# Mutational analysis of a nanobody designed against an Amycolatopsis DUF732 protein

Target, a DUF732 domain-containing protein from Amycolatopsis: MEEDPNDAWHAKPGPADPVLVRAVLTAARSKAPAEALEEVATDAYEAGVTPLGMMRACYAAQDTIVAGAPEGSDDPAYDAVLDLMDRLTGFCPPGAKLEPLPPK

Starting nanobody: EVQLVESGGGLVKPGGSLRLSCAASGRTIRLFVMAWFRQAPGKEREFVSAITQRGNAKYADSVKGRFTISRDNAKNSLYLQMNSLRAEDTAVYYCAAALGYPGTLTEEEFDYWGQGTLVTVSS

The two are predicted to dock like this:
Amino acid sequence: MEEDPNDAWHAKPGPADPVLVRAVLTAARSKAPAEALEEVATDAYEAGVTPLGMMRACYAAQDTIVAGAPEGSDDPAYDAVLDLMDRLTGFCPPGAKLEPLPPK
Amino acid sequence: EVQLVESGGGLVKPGGSLRLSCAASGRTIRLFVMAWFRQAPGKEREFVSAITQRGNAKYADSVKGRFTISRDNAKNSLYLQMNSLRAEDTAVYYCAAALGYPGTLTEEEFDYWGQGTLVTVSS
């Protein structure tokens, strides 16, 4: 069964755009990661990236952060990406969900 | 992989409170979405609450405002504080864990399960 590109909830790791992965990593390591990650996600959505594509970039960024590390990485960037993923999937307060705008 | 053991169930009167615990071993729960499900006699297992790796929670409508899920990654444990208990809360309560995001929060989305702890709410 092919994955639904609009279904962040069921997104599994898979091929990710390396430019988007790099943007997620840079934002996660910045001085204000939550704000920077929100900007990465909203800019990506405006450019036509799907929720599946955004989640795949997050998974790939997390793999990069924990490369060679124990399962329980302490890097704050890992946690910042998790916070973004909660917002992409709707595990967050109402109004905090990040999702694509309707097509115009 | 990860083993989950629930505790804290028991007999309580309507309006009472219980706190359930789920102790995990084998792996840290840090990377898991954790959840509570329950199964009343003669019914399907149903979602109660879930909490993400970062502490964001969702609740079934039937328990909102009465139950509070929490996790303590340092103690490798999941909790469910149950207040204002009602007879319809009588069930076996299960701790569950999933890597990644479990989608619709149905039992098929969770990979690891405890054996359950019985909660009986009765006069």

The site was largely helical, combining the target's acidic Asp79, Asp83 and Asp86 with its hydrophobic Trp9, Met55, Leu82, Met85 and Phe91. All three nanobody binding loops (CDR1 to CDR3) reached it. Residues are numbered sequentially along each chain, not by an antibody scheme.

All structures and binding changes were computed, and none was measured experimentally. Each candidate was made from the baseline, the best design up to that point.

## 1. R54K

The binder's Arg54, in CDR2, lay against target Leu82 and formed salt bridges with Asp79 and Asp83. Lysine was predicted to weaken binding. No reliable pose emerged, but the result suggested that positive charge alone could not replace arginine's broad, hydrogen-bonding guanidinium group.

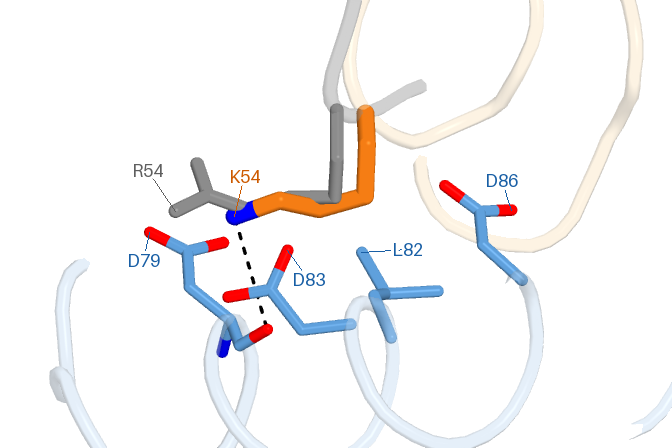
R54K is shown with the old side chain in gray, the new one in orange, and target Asp79, Leu82, Asp83 and Asp86 in blue. The close-ups each come from a single predicted structure, whose polar contacts are dashed; the text follows the consensus of the predictions, so the two can differ.

## 2. R54Y

Tyrosine replaced the same arginine beside target Asp79 and Asp83. This candidate ranked far worse and could not be placed with confidence. A neutral ring cannot form salt bridges, which probably explained the larger penalty.

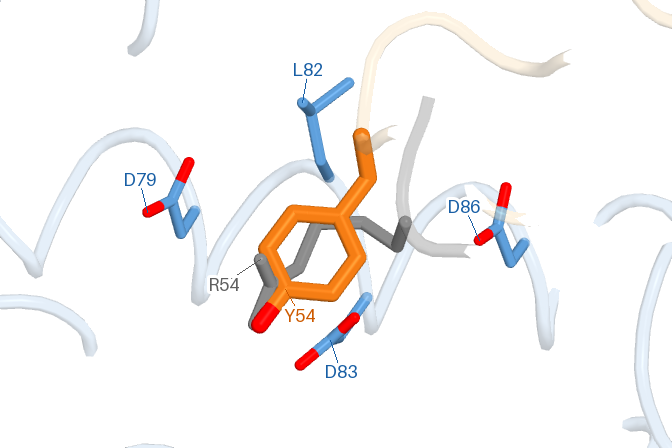
R54Y is shown beside target Asp79, Leu82, Asp83 and Asp86.

## 3. R54H

Histidine was next substituted for the binder's salt-bridging Arg54. Predicted binding fell sharply, and the pose was uncertain. Short and mostly uncharged, histidine was presumably a poor partner for the target's aspartates.

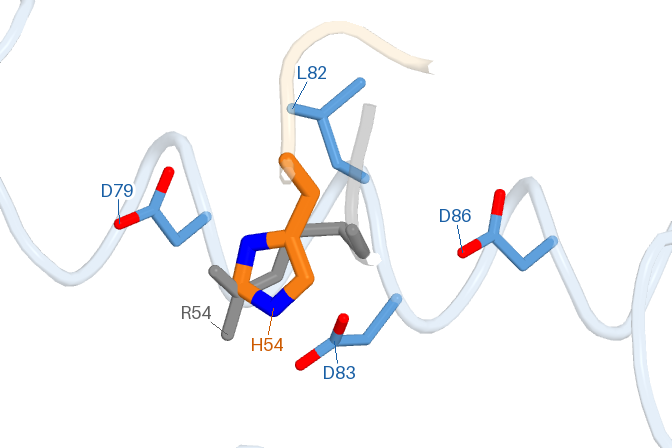
R54H is shown near target Asp79, Leu82, Asp83 and Asp86.

## 4. Y101V

In CDR3, the binder's Tyr101 nestled among target Met55, Met85, Thr89 and Phe91 and hydrogen-bonded to Asp86. Valine was predicted to be very harmful. Its contacts could not be established, but it was probably too short to fill this largely hydrophobic pocket.

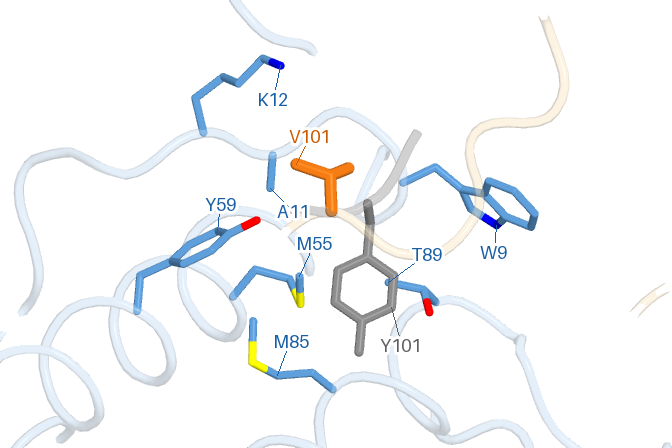
Y101V is overlaid on the baseline pose, with target residues including Met55, Tyr59, Met85 and Thr89.

## 5. K58T

The binder's Lys58, in CDR2, rested against target Trp9 and Phe91. With threonine, the design ranked far worse and had no dependable pose. Lysine's long, flexible chain may have reached aromatic surfaces that a short residue could not.

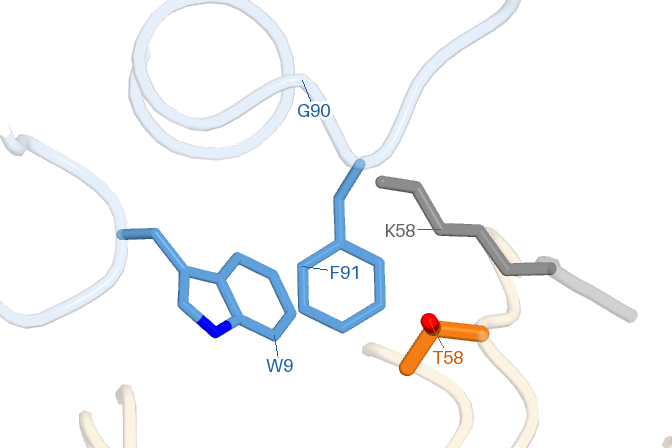
K58T is shown with target Trp9, Gly90 and Phe91.

## 6. L31R+Y101H+L105Y

The binder's Leu31 (CDR1) touched target Glu71 and Tyr78, while in CDR3 its Tyr101 filled the pocket and its Leu105 met target Trp9. Together, the mutations were predicted to diminish binding. The more polar histidine may have suited the pocket less well, but no trustworthy pose was obtained and the effects could not be separated.

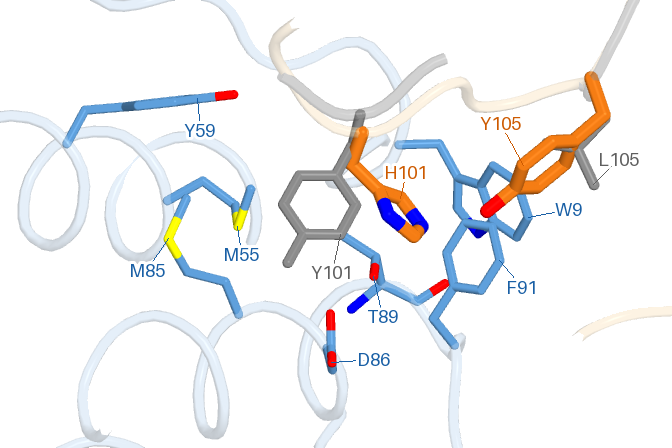
Y101H+L105Y is overlaid on the baseline pose, near target Trp9, Met55, Met85, Asp86 and Phe91.

## 7. L31I+V33L+K58N

This candidate altered the binder's Leu31, beside target Glu71 and Tyr78; its Val33, which grazed target Phe91; and its Lys58, against target Trp9 and Phe91. It ranked far worse, with an unresolved pose. Shortening Lys58 may again have contributed, although either CDR1 mutation could also have been responsible.

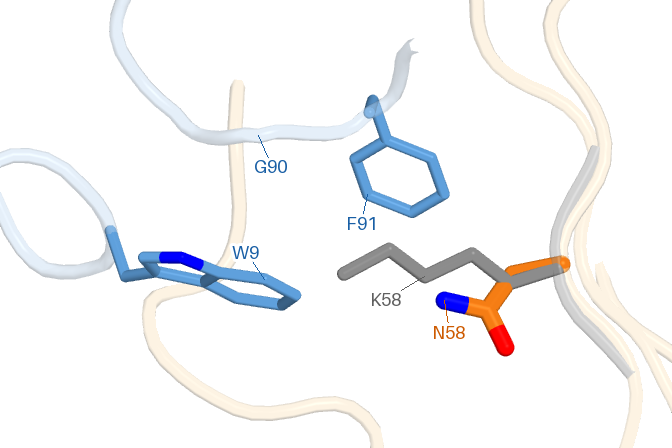
K58N is overlaid on the baseline pose, with target Trp9, Gly90 and Phe91.

## 8. G100Y

The binder's Gly100, in CDR3, made only marginal contact with target Tyr59. Tyrosine was predicted to strengthen binding greatly, and this candidate became the baseline.

The new ring packed against target Pro13 and Tyr59. Next to it, the binder's Tyr101 gained hydrogen bonds from its backbone to target Tyr59 and with the backbone of target Leu82. The ring probably covered surface that glycine had left bare, and it may also have steadied the loop.

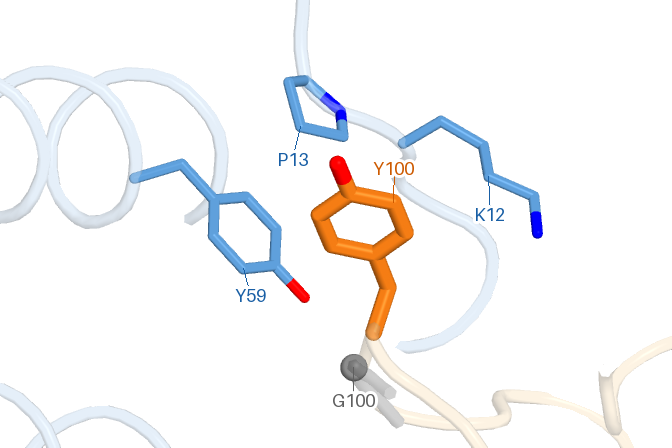
G100Y is shown with target Lys12, Pro13 and Tyr59.

## 9. R30E+G103D+T104D

All three positions were peripheral in the new baseline. The binder's Arg30 (CDR1) brushed target Ser73 and Asp74, while in CDR3 Gly103 skimmed target Trp9 and His10, and Thr104 just reached that histidine. The combination was predicted to be helpful and was carried forward.

The binder's Asp103 now packed against target His10, and its Arg54 gained contact with target Asp86. Of the other new residues, Asp104 remained marginal and Glu30 had no stable partner. The added packing may have helped, but no single mutation could be credited.

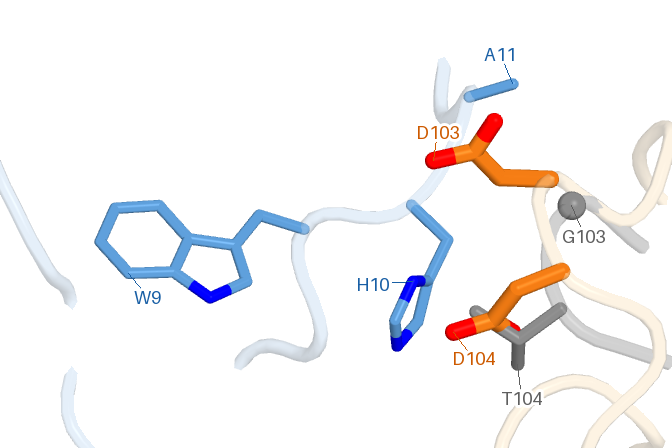
G103D+T104D is shown beside target Trp9, His10 and Ala11.

## 10. T52V+Y100V+E109Q

The binder's Thr52 (CDR2) hydrogen-bonded to target Asp86 and touched Phe91. In CDR3, Tyr100 covered target Lys12, Pro13 and Tyr59, and the binder's Glu109 hydrogen-bonded to target His10. A large loss of binding was predicted, and no credible pose remained. Valine lacks both threonine's hydroxyl and tyrosine's broad ring, so either loss was a plausible cause, as was removing the charge at position 109.

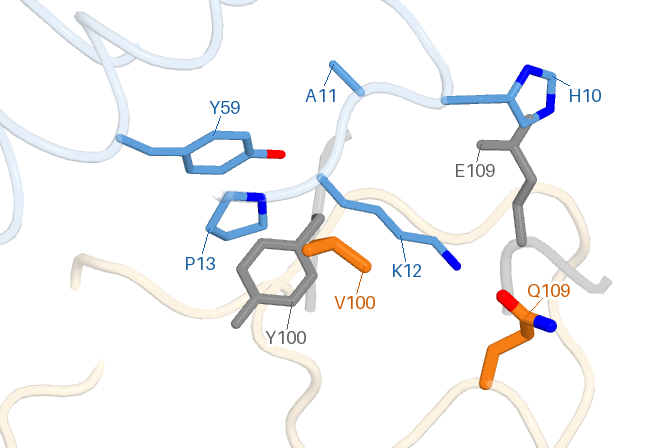
Y100V+E109Q is shown with target His10, Ala11, Lys12, Pro13 and Tyr59.

## 11. Y101E

The binder's Tyr101 still occupied the pocket lined by target Met55, Met85 and Phe91, with hydrogen bonds to target Tyr59, Leu82 and Asp86. Glutamate ranked far worse. The pose was indeterminate, but burying a negative charge among hydrophobic residues and beside an aspartate was likely unfavorable.

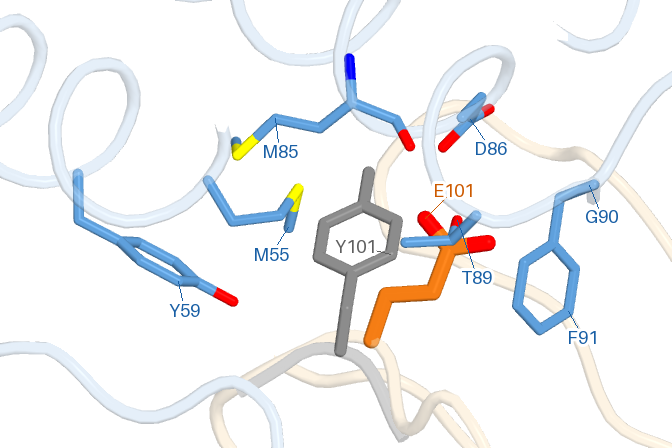
Y101E is overlaid on the baseline pose, near target Met55, Tyr59, Met85, Asp86 and Phe91.

## 12. F32K

The binder's Phe32, in CDR1, had no consistent contact with the target. Lysine was predicted to boost binding and joined the baseline.

It lay along target Tyr59 and Leu82 and hydrogen-bonded to Gln62 and Tyr78. The pose also shifted. The binder gained a hydrogen bond from its Ile29 backbone to target Tyr78, and engaged target Phe91 through packing by Val33 and a hydrogen bond from Asn56. Meanwhile, its Arg54 lost contact with target Asp86, and its Lys58 with target Thr89 and Gly90. A flexible chain with a polar tip probably suited this mixed surface, though the shift may also have contributed.

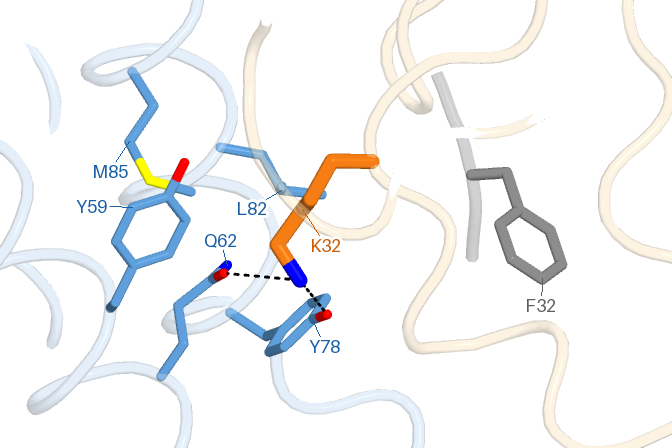
F32K is shown among target Tyr59, Gln62, Tyr78, Leu82 and Met85.

## 13. V33L+Y100S+Y101R

The binder's Val33 touched target Phe91, its Tyr100 covered target Lys12, Pro13 and Tyr59, and its Tyr101 filled the pocket. Replacing all three was predicted to weaken binding severely.

Leu33 kept valine's contact, but Ser100 scarcely reached the target. Arg101 formed a salt bridge with target Asp86 and a hydrogen bond to the Leu82 backbone, yet gave up the hydrophobic packing. CDR1 also lost its backbone bond to target Tyr78 and its contact with Leu82. The new polar interactions apparently could not offset these losses.

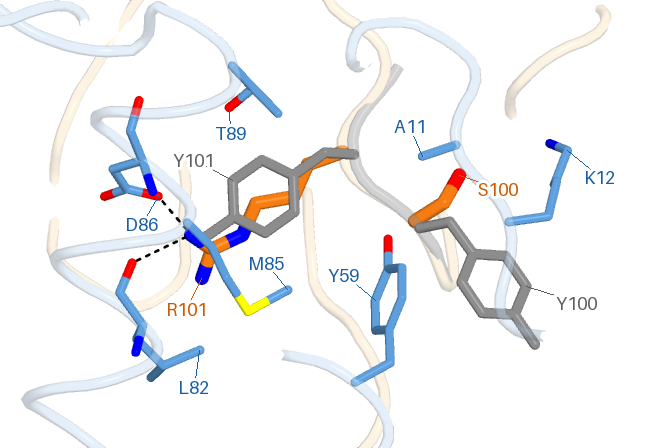
Y100S+Y101R is shown with target residues including Lys12, Tyr59, Leu82 and Asp86.

## 14. Y101M

Methionine replaced the binder's pocket-filling Tyr101, which hydrogen-bonded to target Asp86. The mutation was predicted to be harmless, ranking about the same, and the baseline kept tyrosine.

Methionine lost that bond but preserved packing against target Met55, Met85, Thr89 and Phe91, along with the backbone bond to target Tyr59. Taken with the other substitutions here, this suggested that filling the pocket with a large hydrophobic group mattered more than the hydroxyl.

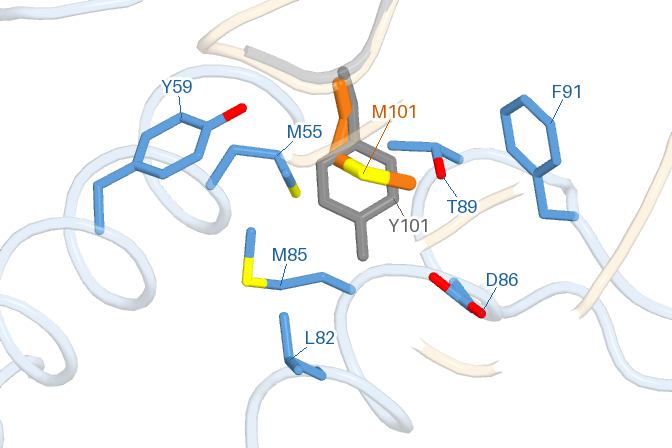
Y101M is shown with target residues including Met55, Met85, Asp86, Thr89 and Phe91.

## 15. R54M+N56S+T106M

In CDR2, Arg54 paired with target Asp79 and Asp83, while the binder's Asn56 hydrogen-bonded to target Asp86 and the Phe91 backbone. Thr106, in CDR3, had no lasting target contact. The candidate ranked worse.

Ser56 preserved asparagine's interactions, Met106 stayed unengaged, and the binder's Tyr101 regained a bond to the target's Leu82 backbone. Met54 still touched target Asp79 and Leu82 but formed no salt bridges, which was the likeliest cause, although it was not tested alone.

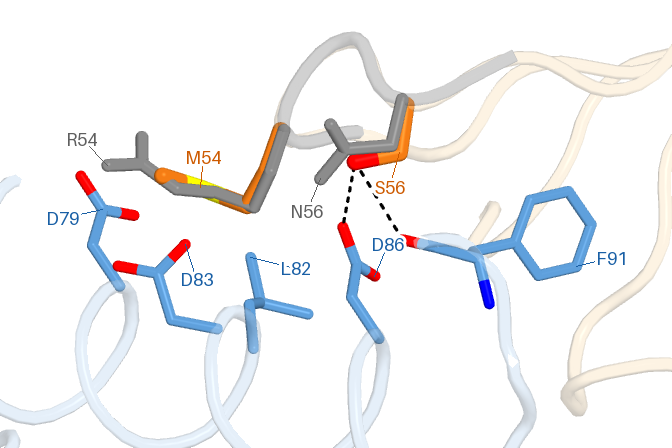
R54M+N56S is shown with target Asp79, Leu82, Asp83, Asp86 and Phe91.

## 16. R54K+Y100E+D104S

The binder's Arg54 bridged target Asp79 and Asp83, its Tyr100 covered target Lys12, Pro13 and Tyr59, and its Asp104 had no regular partner. The combination was predicted to be harmful.

Lys54 kept the salt bridges, whereas Glu100 retained only target Tyr59 and Ser104 remained unengaged. The binder's Ala50 also lost contact with target Phe91. Reduced packing at position 100 may have mattered, but so may lysine, which had ranked worse on its own.

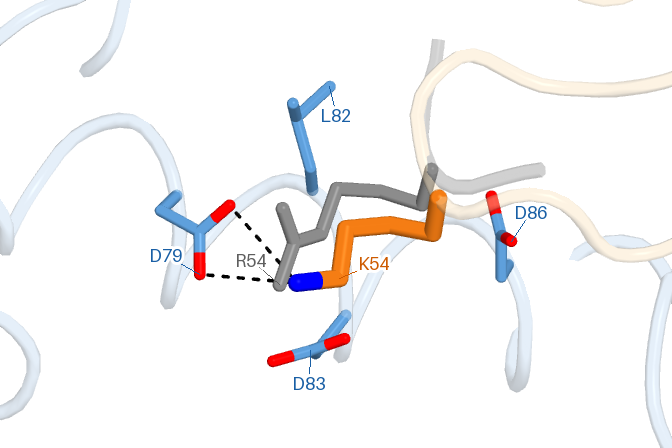
R54K is shown against target Asp79, Leu82, Asp83 and Asp86.

## Final design

The best design was candidate 12, carrying R30E+F32K+G100Y+G103D+T104D. It ranked far better than the starting nanobody, and its interface was predicted with confidence.

Final sequence: EVQLVESGGGLVKPGGSLRLSCAASGRTIELKVMAWFRQAPGKEREFVSAITQRGNAKYADSVKGRFTISRDNAKNSLYLQMNSLRAEDTAVYYCAAALYYPDDLTEEEFDYWGQGTLVTVSS

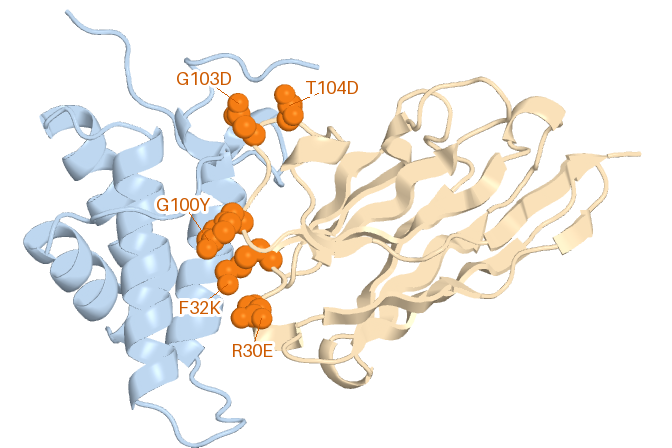
The final complex is shown with the target in pale blue, the binder in pale orange, and side chains that differ from the start as orange spheres.

## What the target favored

The predictions favored arginine at binder position 54, facing target Asp79 and Asp83, and a large hydrophobic residue, tyrosine or methionine, at position 101 among target Met55, Met85 and Phe91. They also favored tyrosine at 100, over target Pro13 and Tyr59, and lysine at 32, reaching target Gln62 and Tyr78.

A long side chain appeared useful at binder position 58, beside target Phe91. Small hydrogen-bond donors at 52 and 56 complemented target Asp86, though neither position was varied alone. Acidic residues at 30, 103 and 104 were supported only as a group.

The predictions argued against replacing the binder's Arg54, even with lysine, against shortening its Lys58 or, less certainly, its Tyr100, and against putting a small or charged residue at position 101.